The target was ribosomal-protein-alanine N-acetyltransferase from Eubacteriales, possibly a single domain of it: MVKRAASNKNDDMQIYCNACGKKLKVENGILKEDAFEAVKEWGYFSEWDTQIHRFNLCEMCYKKITGEFKIPVEVKNKTEIM

The starting antibody Fv, numbered sequentially along its heavy (H:) and light (L:) chains, was: VH: EVQLQQSGPELVQPGASVKISCKTSGYTSDNPYFHWVKQSHGKSLEWIGGIGLSPSGDSYKQSFKDKATLTVDKSSSTAYMELNSLTSEDSAVYYCATNGLAYWGQGTLVTVSA VL: DILLTQSPAILSVSPGERVSFSCRASQSVRDSLHWFQQRINGSPRLLIEYADERESGIPSRFSGSGSGTDFTLTINSVESEDIADYYCQQDYDLPFTFGSGTKLEIK

Predicted starting complex, target first:
């Protein structure tokens, strides 16, 4: 089972980057810095059927990890609001 | 109350190794992450690296990659740092920290004598 | 590596005065800049997280401000117990780094 990067019993709303261990900015359990939040529920065709995996990456760790992909992340720019 | 208790001071000869322990109490986390920090006398703090529980869970500042080895024993809630091939430049106080850098140990003085 | 430059190296003030500590980063760390106090013979103590978020148990006379590259820690009325070294620290990008520190002295 994969769990959030957890804090002590008085800081159960703490969220950490799974790759570098830094605390992410959180207010009342809500992330206040832009970070990659992953949730994957594994299903019938997986050896992990019935498991939910969760992790978070800070922006810089996301950049480093995805920079090692052999096929790059697809990037599209949003249209400016006119 | 959260406490990080580090092992006591070490006086060692050049070329030796030392292993510093950092035991936590009052801190409950399923996936703790520990940071290690060096402070040479009269100098600023320098991040060495950190370690979590995953199989490849360590991360090092490049200058410490061949100097320090970090391990964790979850069952005893203890993090370890081993410093090898000690020189006088390794003489410092070494801290462990967890919950980001919110909780710190008391520091371990390592003195490398000629 | 992200360099944190703290200035001045020493601040000398009278009790009750307002004092400000400066930290400048060599590149943007957004608000991932944290402040620590270290008294003589003590461990570092986290004062401010994320530029302006005071830690629990830290007196209200401490405050932080800034974002990007320029950050300030302020003590609005210095007390004798505030004699210490003060460090900024960034965890925006690896390796994490600390500033060189500013020593606070009381006249």

Every structure and binding outcome below was computed, and none was measured.

The first candidate paired H:Y103R in CDR-H3 with L:L94T in CDR-L3. H:Tyr103 had grazed the target's Asn8 and Asp11, while L:Leu94 rested against Cys20. With these swaps in place, predicted binding was stronger, and both entered the baseline, the best design so far. In a shifted pose, L:Thr94 hydrogen-bonded to Lys64 through backbone and side chain, H:Asp30 and H:Pro32 reached Tyr16, and H:Arg103 made no lasting contact. A hydroxyl plausibly suited the lysine, although neither swap was tested alone.

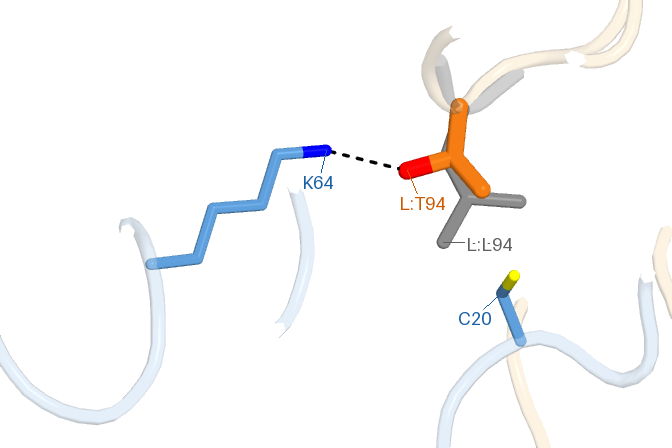
L:L94T with target Cys20 and Lys64, the old side chain in gray, the new in orange and target residues in blue. In every panel, a dashed line is a polar contact in that particular model; only those that persist from model to model count as bonds in the text.

Next came H:T28V and H:Y33F in CDR-H1, with H:N99Q in CDR-H3. H:Thr28 had no steady contact, H:Tyr33 lay against Cys20 and Gly21, and H:Asn99 hydrogen-bonded to Tyr16 and Lys23. Modelled binding improved, and all three joined the baseline. H:Phe33 kept the packing, suggesting that the hydroxyl was dispensable. However, H:Val28 stayed unengaged, H:Gln99 only brushed its partners, and H:Asp30 and H:Pro32 lost Tyr16, so the contacts did not explain the gain.

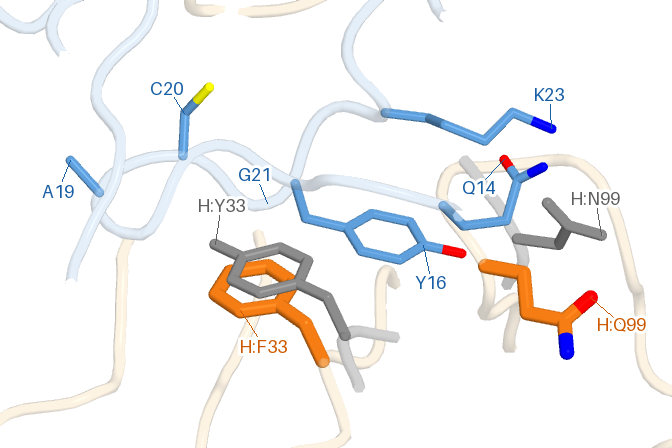
H:Y33F and H:N99Q with target residues including Tyr16, Cys20, Gly21 and Lys23.

H:N31Q and H:S56T, at non-contacting positions in CDR-H1 and CDR-H2, accompanied L:S32D in CDR-L1, where serine hydrogen-bonded to Lys22. This candidate was predicted to bind more weakly than the baseline and was dropped. L:Asp32 formed a salt bridge with Lys22 but sat near Glu33, whose repulsion may have outweighed it.

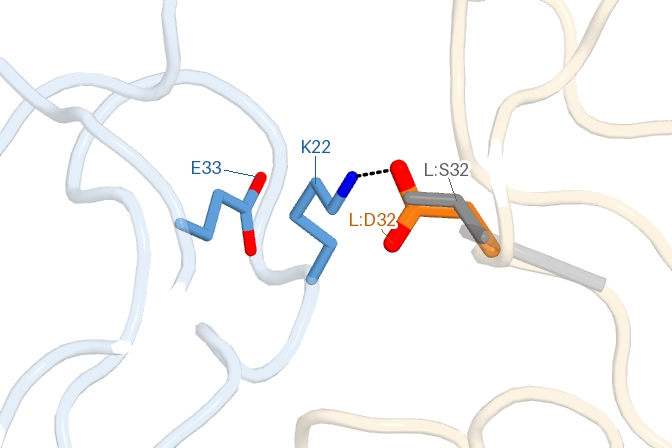
L:S32D with target Lys22 and Glu33.

H:N31Q was then combined with L:V29I in CDR-L1, neither original residue having a steady target contact. Predicted affinity was reduced, and the baseline stood. Neither replacement engaged the target, while H:Gln99 and H:Gly100 gained contacts with Tyr16 and Gly21, respectively, leaving the decline unexplained.

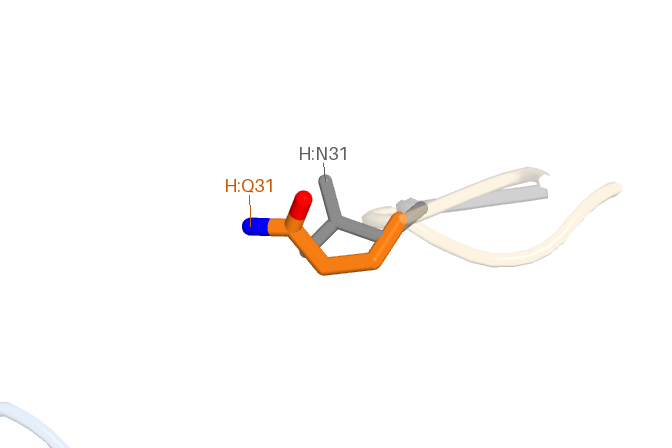
H:N31Q, with no target residue close enough to draw.

L:S32E, L:E49L and L:D93F altered three lysine partners. L:Ser32 bonded to Lys22, framework L:Glu49 paired with Lys23, and L:Asp93 of CDR-L3 bridged to Lys64 while touching Met60. With these swaps, computed binding was far weaker, and none was kept. The Fv docked differently, with L:Glu32 pairing with Lys23, L:Phe93 against Lys22 and L:Leu49 unengaged. Replacing two salt-bridging acids with hydrophobic residues probably undermined the original pose.

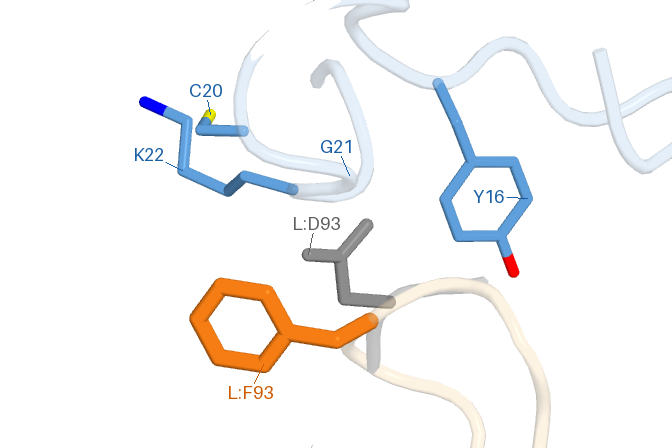
L:D93F with target Tyr16, Cys20, Gly21 and Lys22, the old binder laid onto the new pose.

Another candidate joined H:A102G, at a CDR-H3 alanine that skimmed Lys23, to L:S32D at the serine bonded to Lys22. Predicted binding suffered greatly, and the pair was discarded. The pose shifted, H:Gly102 lost contact, and L:Asp32 again lay between the attraction of Lys22 and the repulsion of Glu33. Glycine may also have loosened the loop.

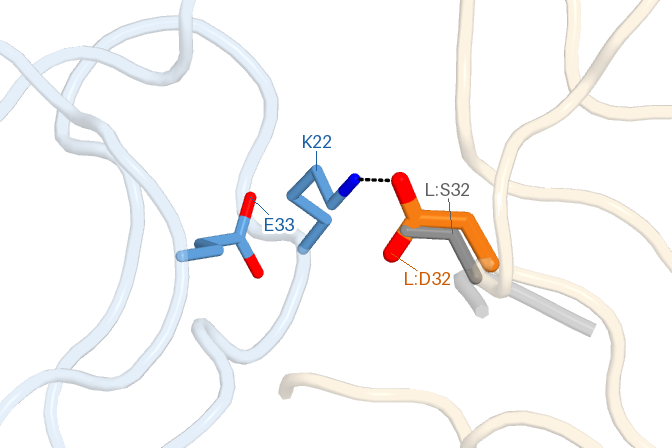
L:S32D with target Lys22 and Glu33.

L:S32D, again replacing the hydroxyl at Lys22, was also tried with H:P55A, at a CDR-H2 proline without steady contacts. Against the baseline, this variant was expected to bind more weakly and was set aside. H:Ala55 stayed unengaged, and L:Asp32 bridged to Lys22 beside Glu33. The recurring decline with different companions cast suspicion on the aspartate.

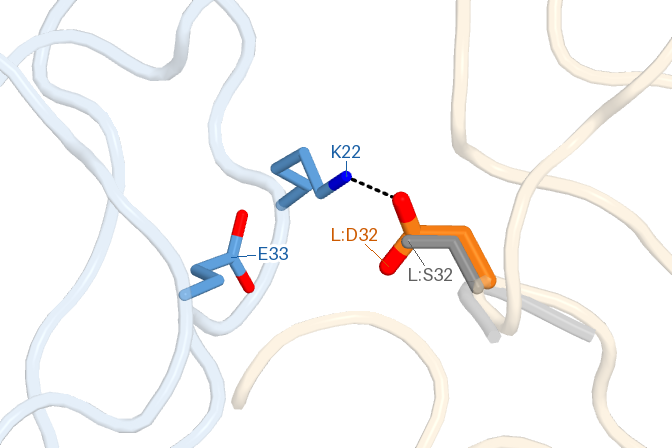
L:S32D with target Lys22 and Glu33.

In CDR-L1, L:R30K replaced the arginine paired with Glu59, and L:S32W the serine bonded to Lys22. Computed affinity fell, so neither was retained. L:Lys30 preserved the salt bridge, and L:Trp32 lay against Lys22, Leu24 and Glu33, but L:Asp91 lost its bridge to Lys22. The bulky ring may have disturbed that pairing, though this loss need not explain the whole decline.

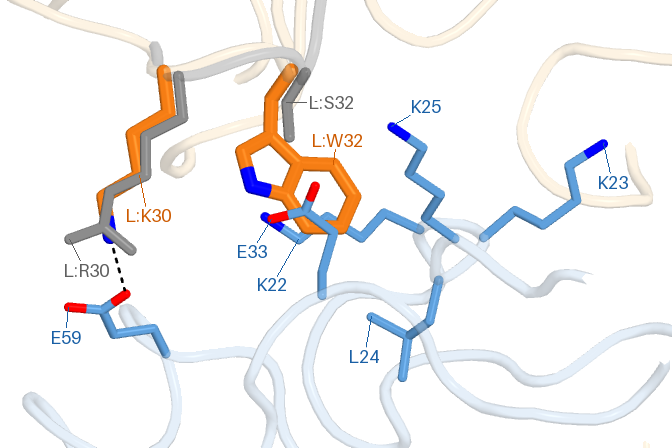
L:S32W and L:R30K with target residues including Lys22, Leu24, Glu33 and Glu59.

H:F33Q, L:E49Q and L:Y92L changed the ring on Cys20 and Gly21, the acid at Lys23, and the CDR-L3 ring on Met60. With all three present, predicted binding was much weaker, and the baseline remained. No reliable pose emerged, so new contacts could not be assigned. Losing two aromatic surfaces and a charge together was plausibly too disruptive.

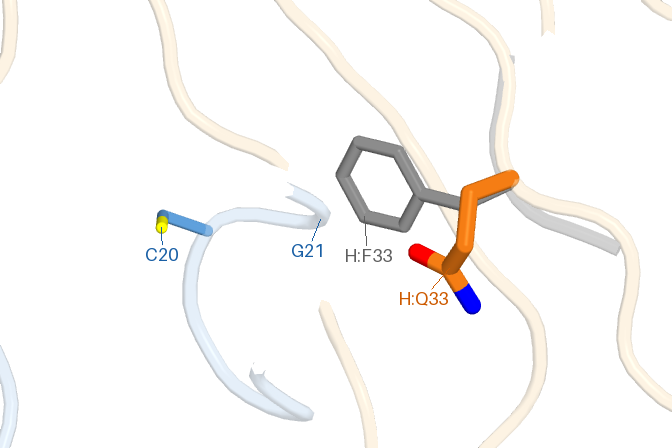
H:F33Q with target Cys20 and Gly21, the variant laid onto the baseline's pose.

L:Y50G and L:D93G followed. L:Tyr50 of CDR-L2 hydrogen-bonded to the backbone of Lys23 and Lys25 and covered Leu24 and Lys25, while L:Asp93 engaged Met60 and Lys64. Modelled binding suffered, and the swaps were rejected. The glycines merely grazed Lys25 and Met60, respectively, and new packing of L:Glu49 against Lys23 apparently could not replace the missing side chains.

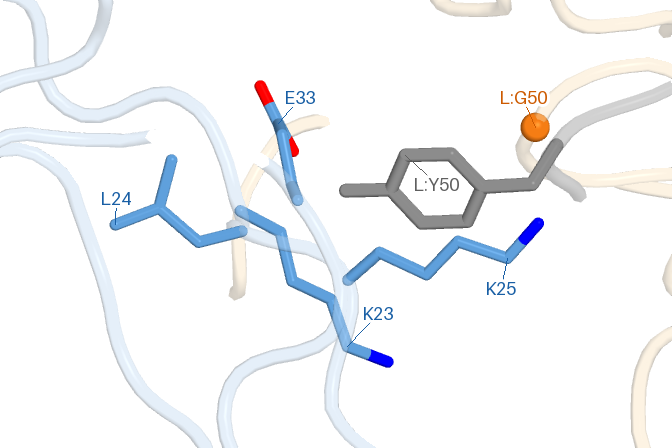
L:Y50G with target Lys23, Leu24, Lys25 and Glu33.

H:H35T replaced a CDR-H1 histidine that lay against Gly21 and hydrogen-bonded to its backbone, while L:R30K and L:E49D altered the partners of Glu59 and Lys23. This candidate was predicted to bind less tightly than the baseline and went no further. Both salt bridges survived, but H:Thr35 made no stable contact, suggesting that threonine was too short to reach Gly21.

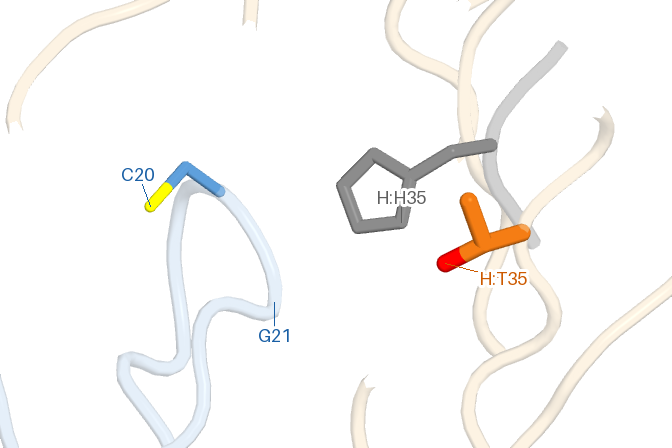
H:H35T with target Cys20 and Gly21.

H:F33Y restored the starting tyrosine over Cys20 and Gly21. It came with L:D91G in CDR-L3, where aspartate held Lys22 by packing, a salt bridge and a backbone hydrogen bond. Expected affinity dropped sharply, and the baseline was kept. H:Tyr33 packed as before, but L:Gly91 retained only the backbone bond, and L:Ser32 also released Lys22. The loss of this lysine's partners seemed the likelier cause.

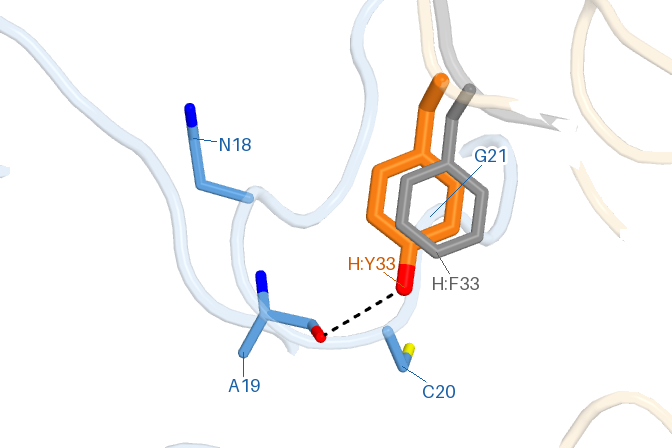
H:F33Y with target Asn18, Ala19, Cys20 and Gly21.

H:Q99H and the reversion H:R103Y were combined with L:S32D. H:Gln99 had brushed Tyr16 and Lys23, H:Arg103 lacked steady contacts, and L:Ser32 bonded to Lys22. With these swaps, modelled binding was weaker, and none was adopted. H:His99 settled against Tyr16, H:Tyr103 stayed free, and L:Asp32 once more bridged to Lys22 near Glu33. Repulsion remained a plausible cause, though the heavy-chain swaps could have contributed.

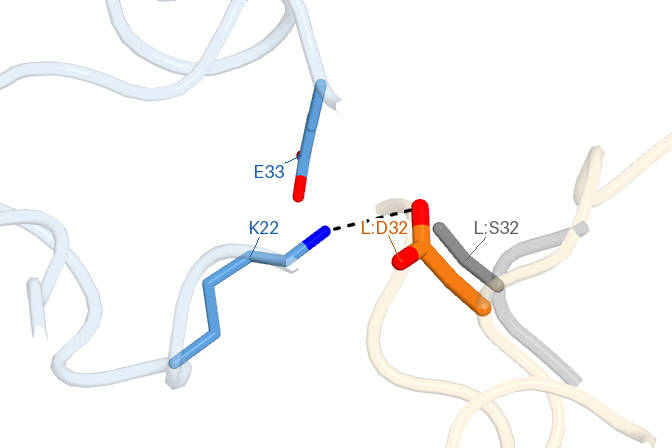
L:S32D with target Lys22 and Glu33.

L:Y50W and L:D91W replaced the tyrosine lying along Lys23 to Lys25 and the aspartate holding Lys22. Predicted binding worsened greatly, leaving the baseline in place. L:Trp50 covered the same stretch without the backbone hydrogen bonds. L:Trp91 contacted Lys22 and bonded to the backbone of Lys23, but the salt bridge disappeared, as did the bond from L:Ser32. Extra bulk seemed a poor substitute for well-placed polar groups.

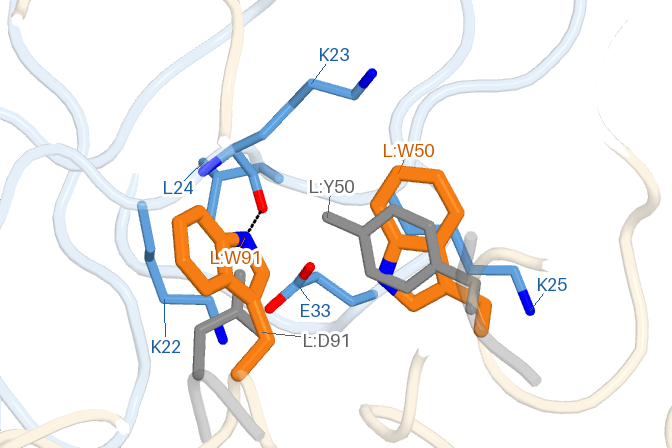
L:Y50W and L:D91W with target Lys22, Lys23, Leu24, Lys25 and Glu33.

H:D30R, at a CDR-H1 position without steady contacts in the baseline, was paired with L:S32Q at the serine bonded to Lys22. Candidate and baseline were predicted to bind about equally, so the baseline stayed. L:Gln32 hydrogen-bonded to both Lys22 and Glu33, as a neutral amide can, while H:Arg30 remained free and H:Tyr27 reached Asp11. L:Asp91 lost its salt bridge, perhaps offsetting these gains.

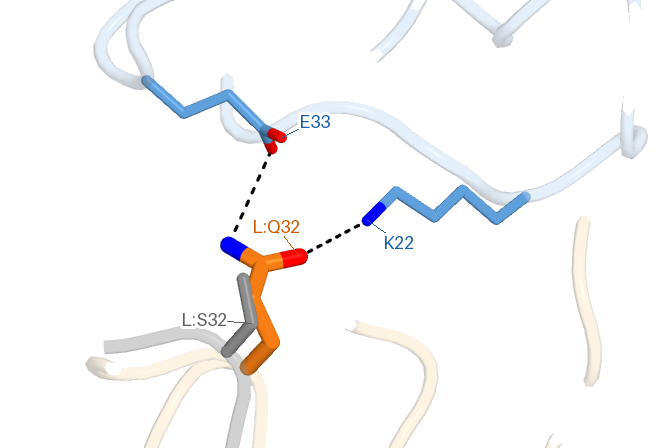
L:S32Q with target Lys22 and Glu33.

H:H35R changed the histidine on Gly21, and L:E53Q a CDR-L2 glutamate that paired with Lys25 near the like-charged Glu27. Computed affinity was greatly reduced, and both were abandoned. H:Arg35 bonded to the backbone of Cys20 and Gly21, but H:Phe33 lost both residues, possibly crowded out by the longer side chain. L:Gln53 rested against Glu27, shedding the repulsion but also the salt bridge.

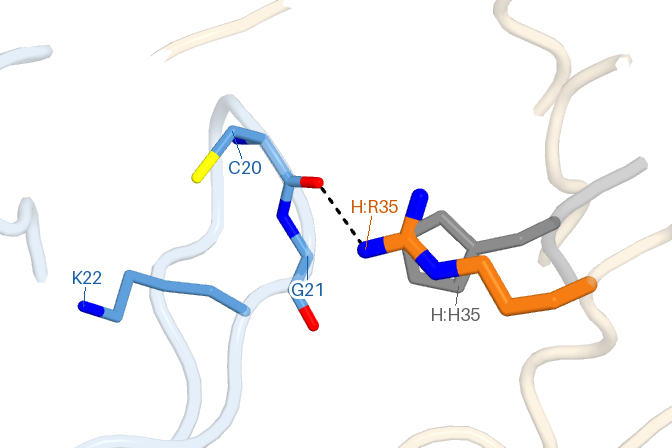
H:H35R with target Cys20, Gly21 and Lys22.

H:H35I, H:G100A and L:Y50N replaced the histidine on Gly21, a CDR-H3 glycine skimming Tyr16, Gly21 and Lys23, and the tyrosine along Lys23 to Lys25. With these in place, predicted binding was far weaker, and none was carried forward. H:Ile35 lost contact, while H:Ala100 and L:Asn50 only grazed the target. The pose shifted, separating H:Phe33 from Cys20, L:Glu53 from Lys25 and L:Phe96 from Lys22, probably because two backbone anchors had been removed together.

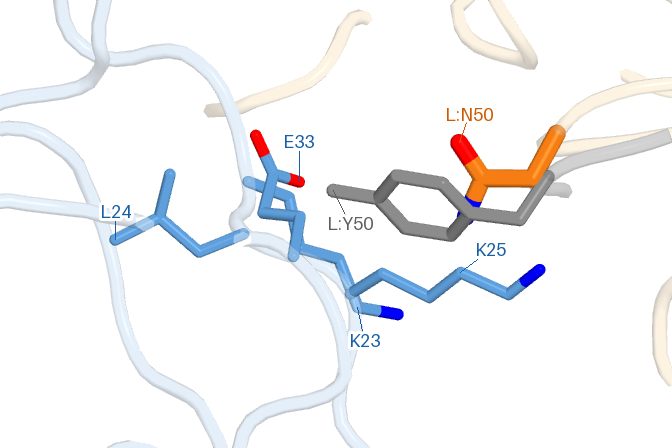
L:Y50N with target Lys23, Leu24, Lys25 and Glu33.

The best design was therefore the second candidate, carrying H:T28V, H:Y33F, H:N99Q, H:Y103R and L:L94T. It was predicted to bind far better than the starting Fv, with a moderately confident interface.

Its sequence was: VH: EVQLQQSGPELVQPGASVKISCKTSGYVSDNPFFHWVKQSHGKSLEWIGGIGLSPSGDSYKQSFKDKATLTVDKSSSTAYMELNSLTSEDSAVYYCATQGLARWGQGTLVTVSA VL: DILLTQSPAILSVSPGERVSFSCRASQSVRDSLHWFQQRINGSPRLLIEYADERESGIPSRFSGSGSGTDFTLTINSVESEDIADYYCQQDYDTPFTFGSGTKLEIK

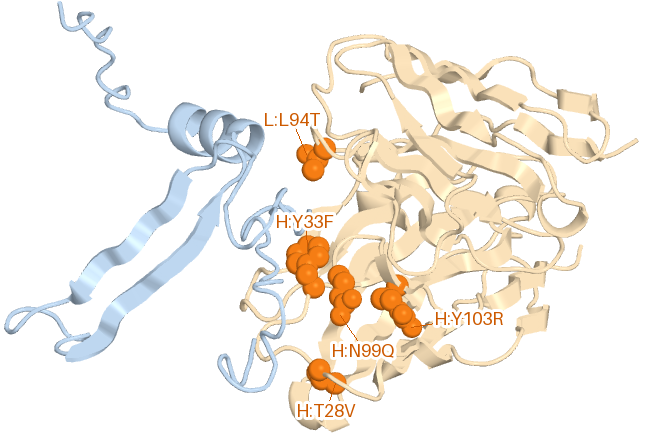
The final complex, with the target in pale blue, the binder in pale orange and side chains differing from the start as orange spheres.

Because swaps were always grouped, preferences at individual positions remained inferences. Overall, the predictions favored a binder that gripped the target's loop from Cys20 to Lys25. Its lysines called for acids, with L:Asp91 at Lys22, L:Glu49 at Lys23, and L:Asp31 and L:Glu53 at Lys25. Its backbone suited the hydrogen-bonding rings of H:His35 and L:Tyr50, while H:Phe33 and L:Phe96 supplied aromatic packing around Cys20. On the neighboring helical surface, the favored arrangement placed L:Arg30 at Glu59, L:Tyr92 on Met60, and the acidic L:Asp93 and hydroxyl-bearing L:Thr94 at Lys64.

Between Lys22 and Glu33, the models preferred a neutral polar residue at L:32, with serine retained and glutamine apparently tolerated. They disfavored an acid or tryptophan there, removal of the lysine-pairing acids, and every tested replacement of H:His35 or L:Tyr50, whether larger or smaller.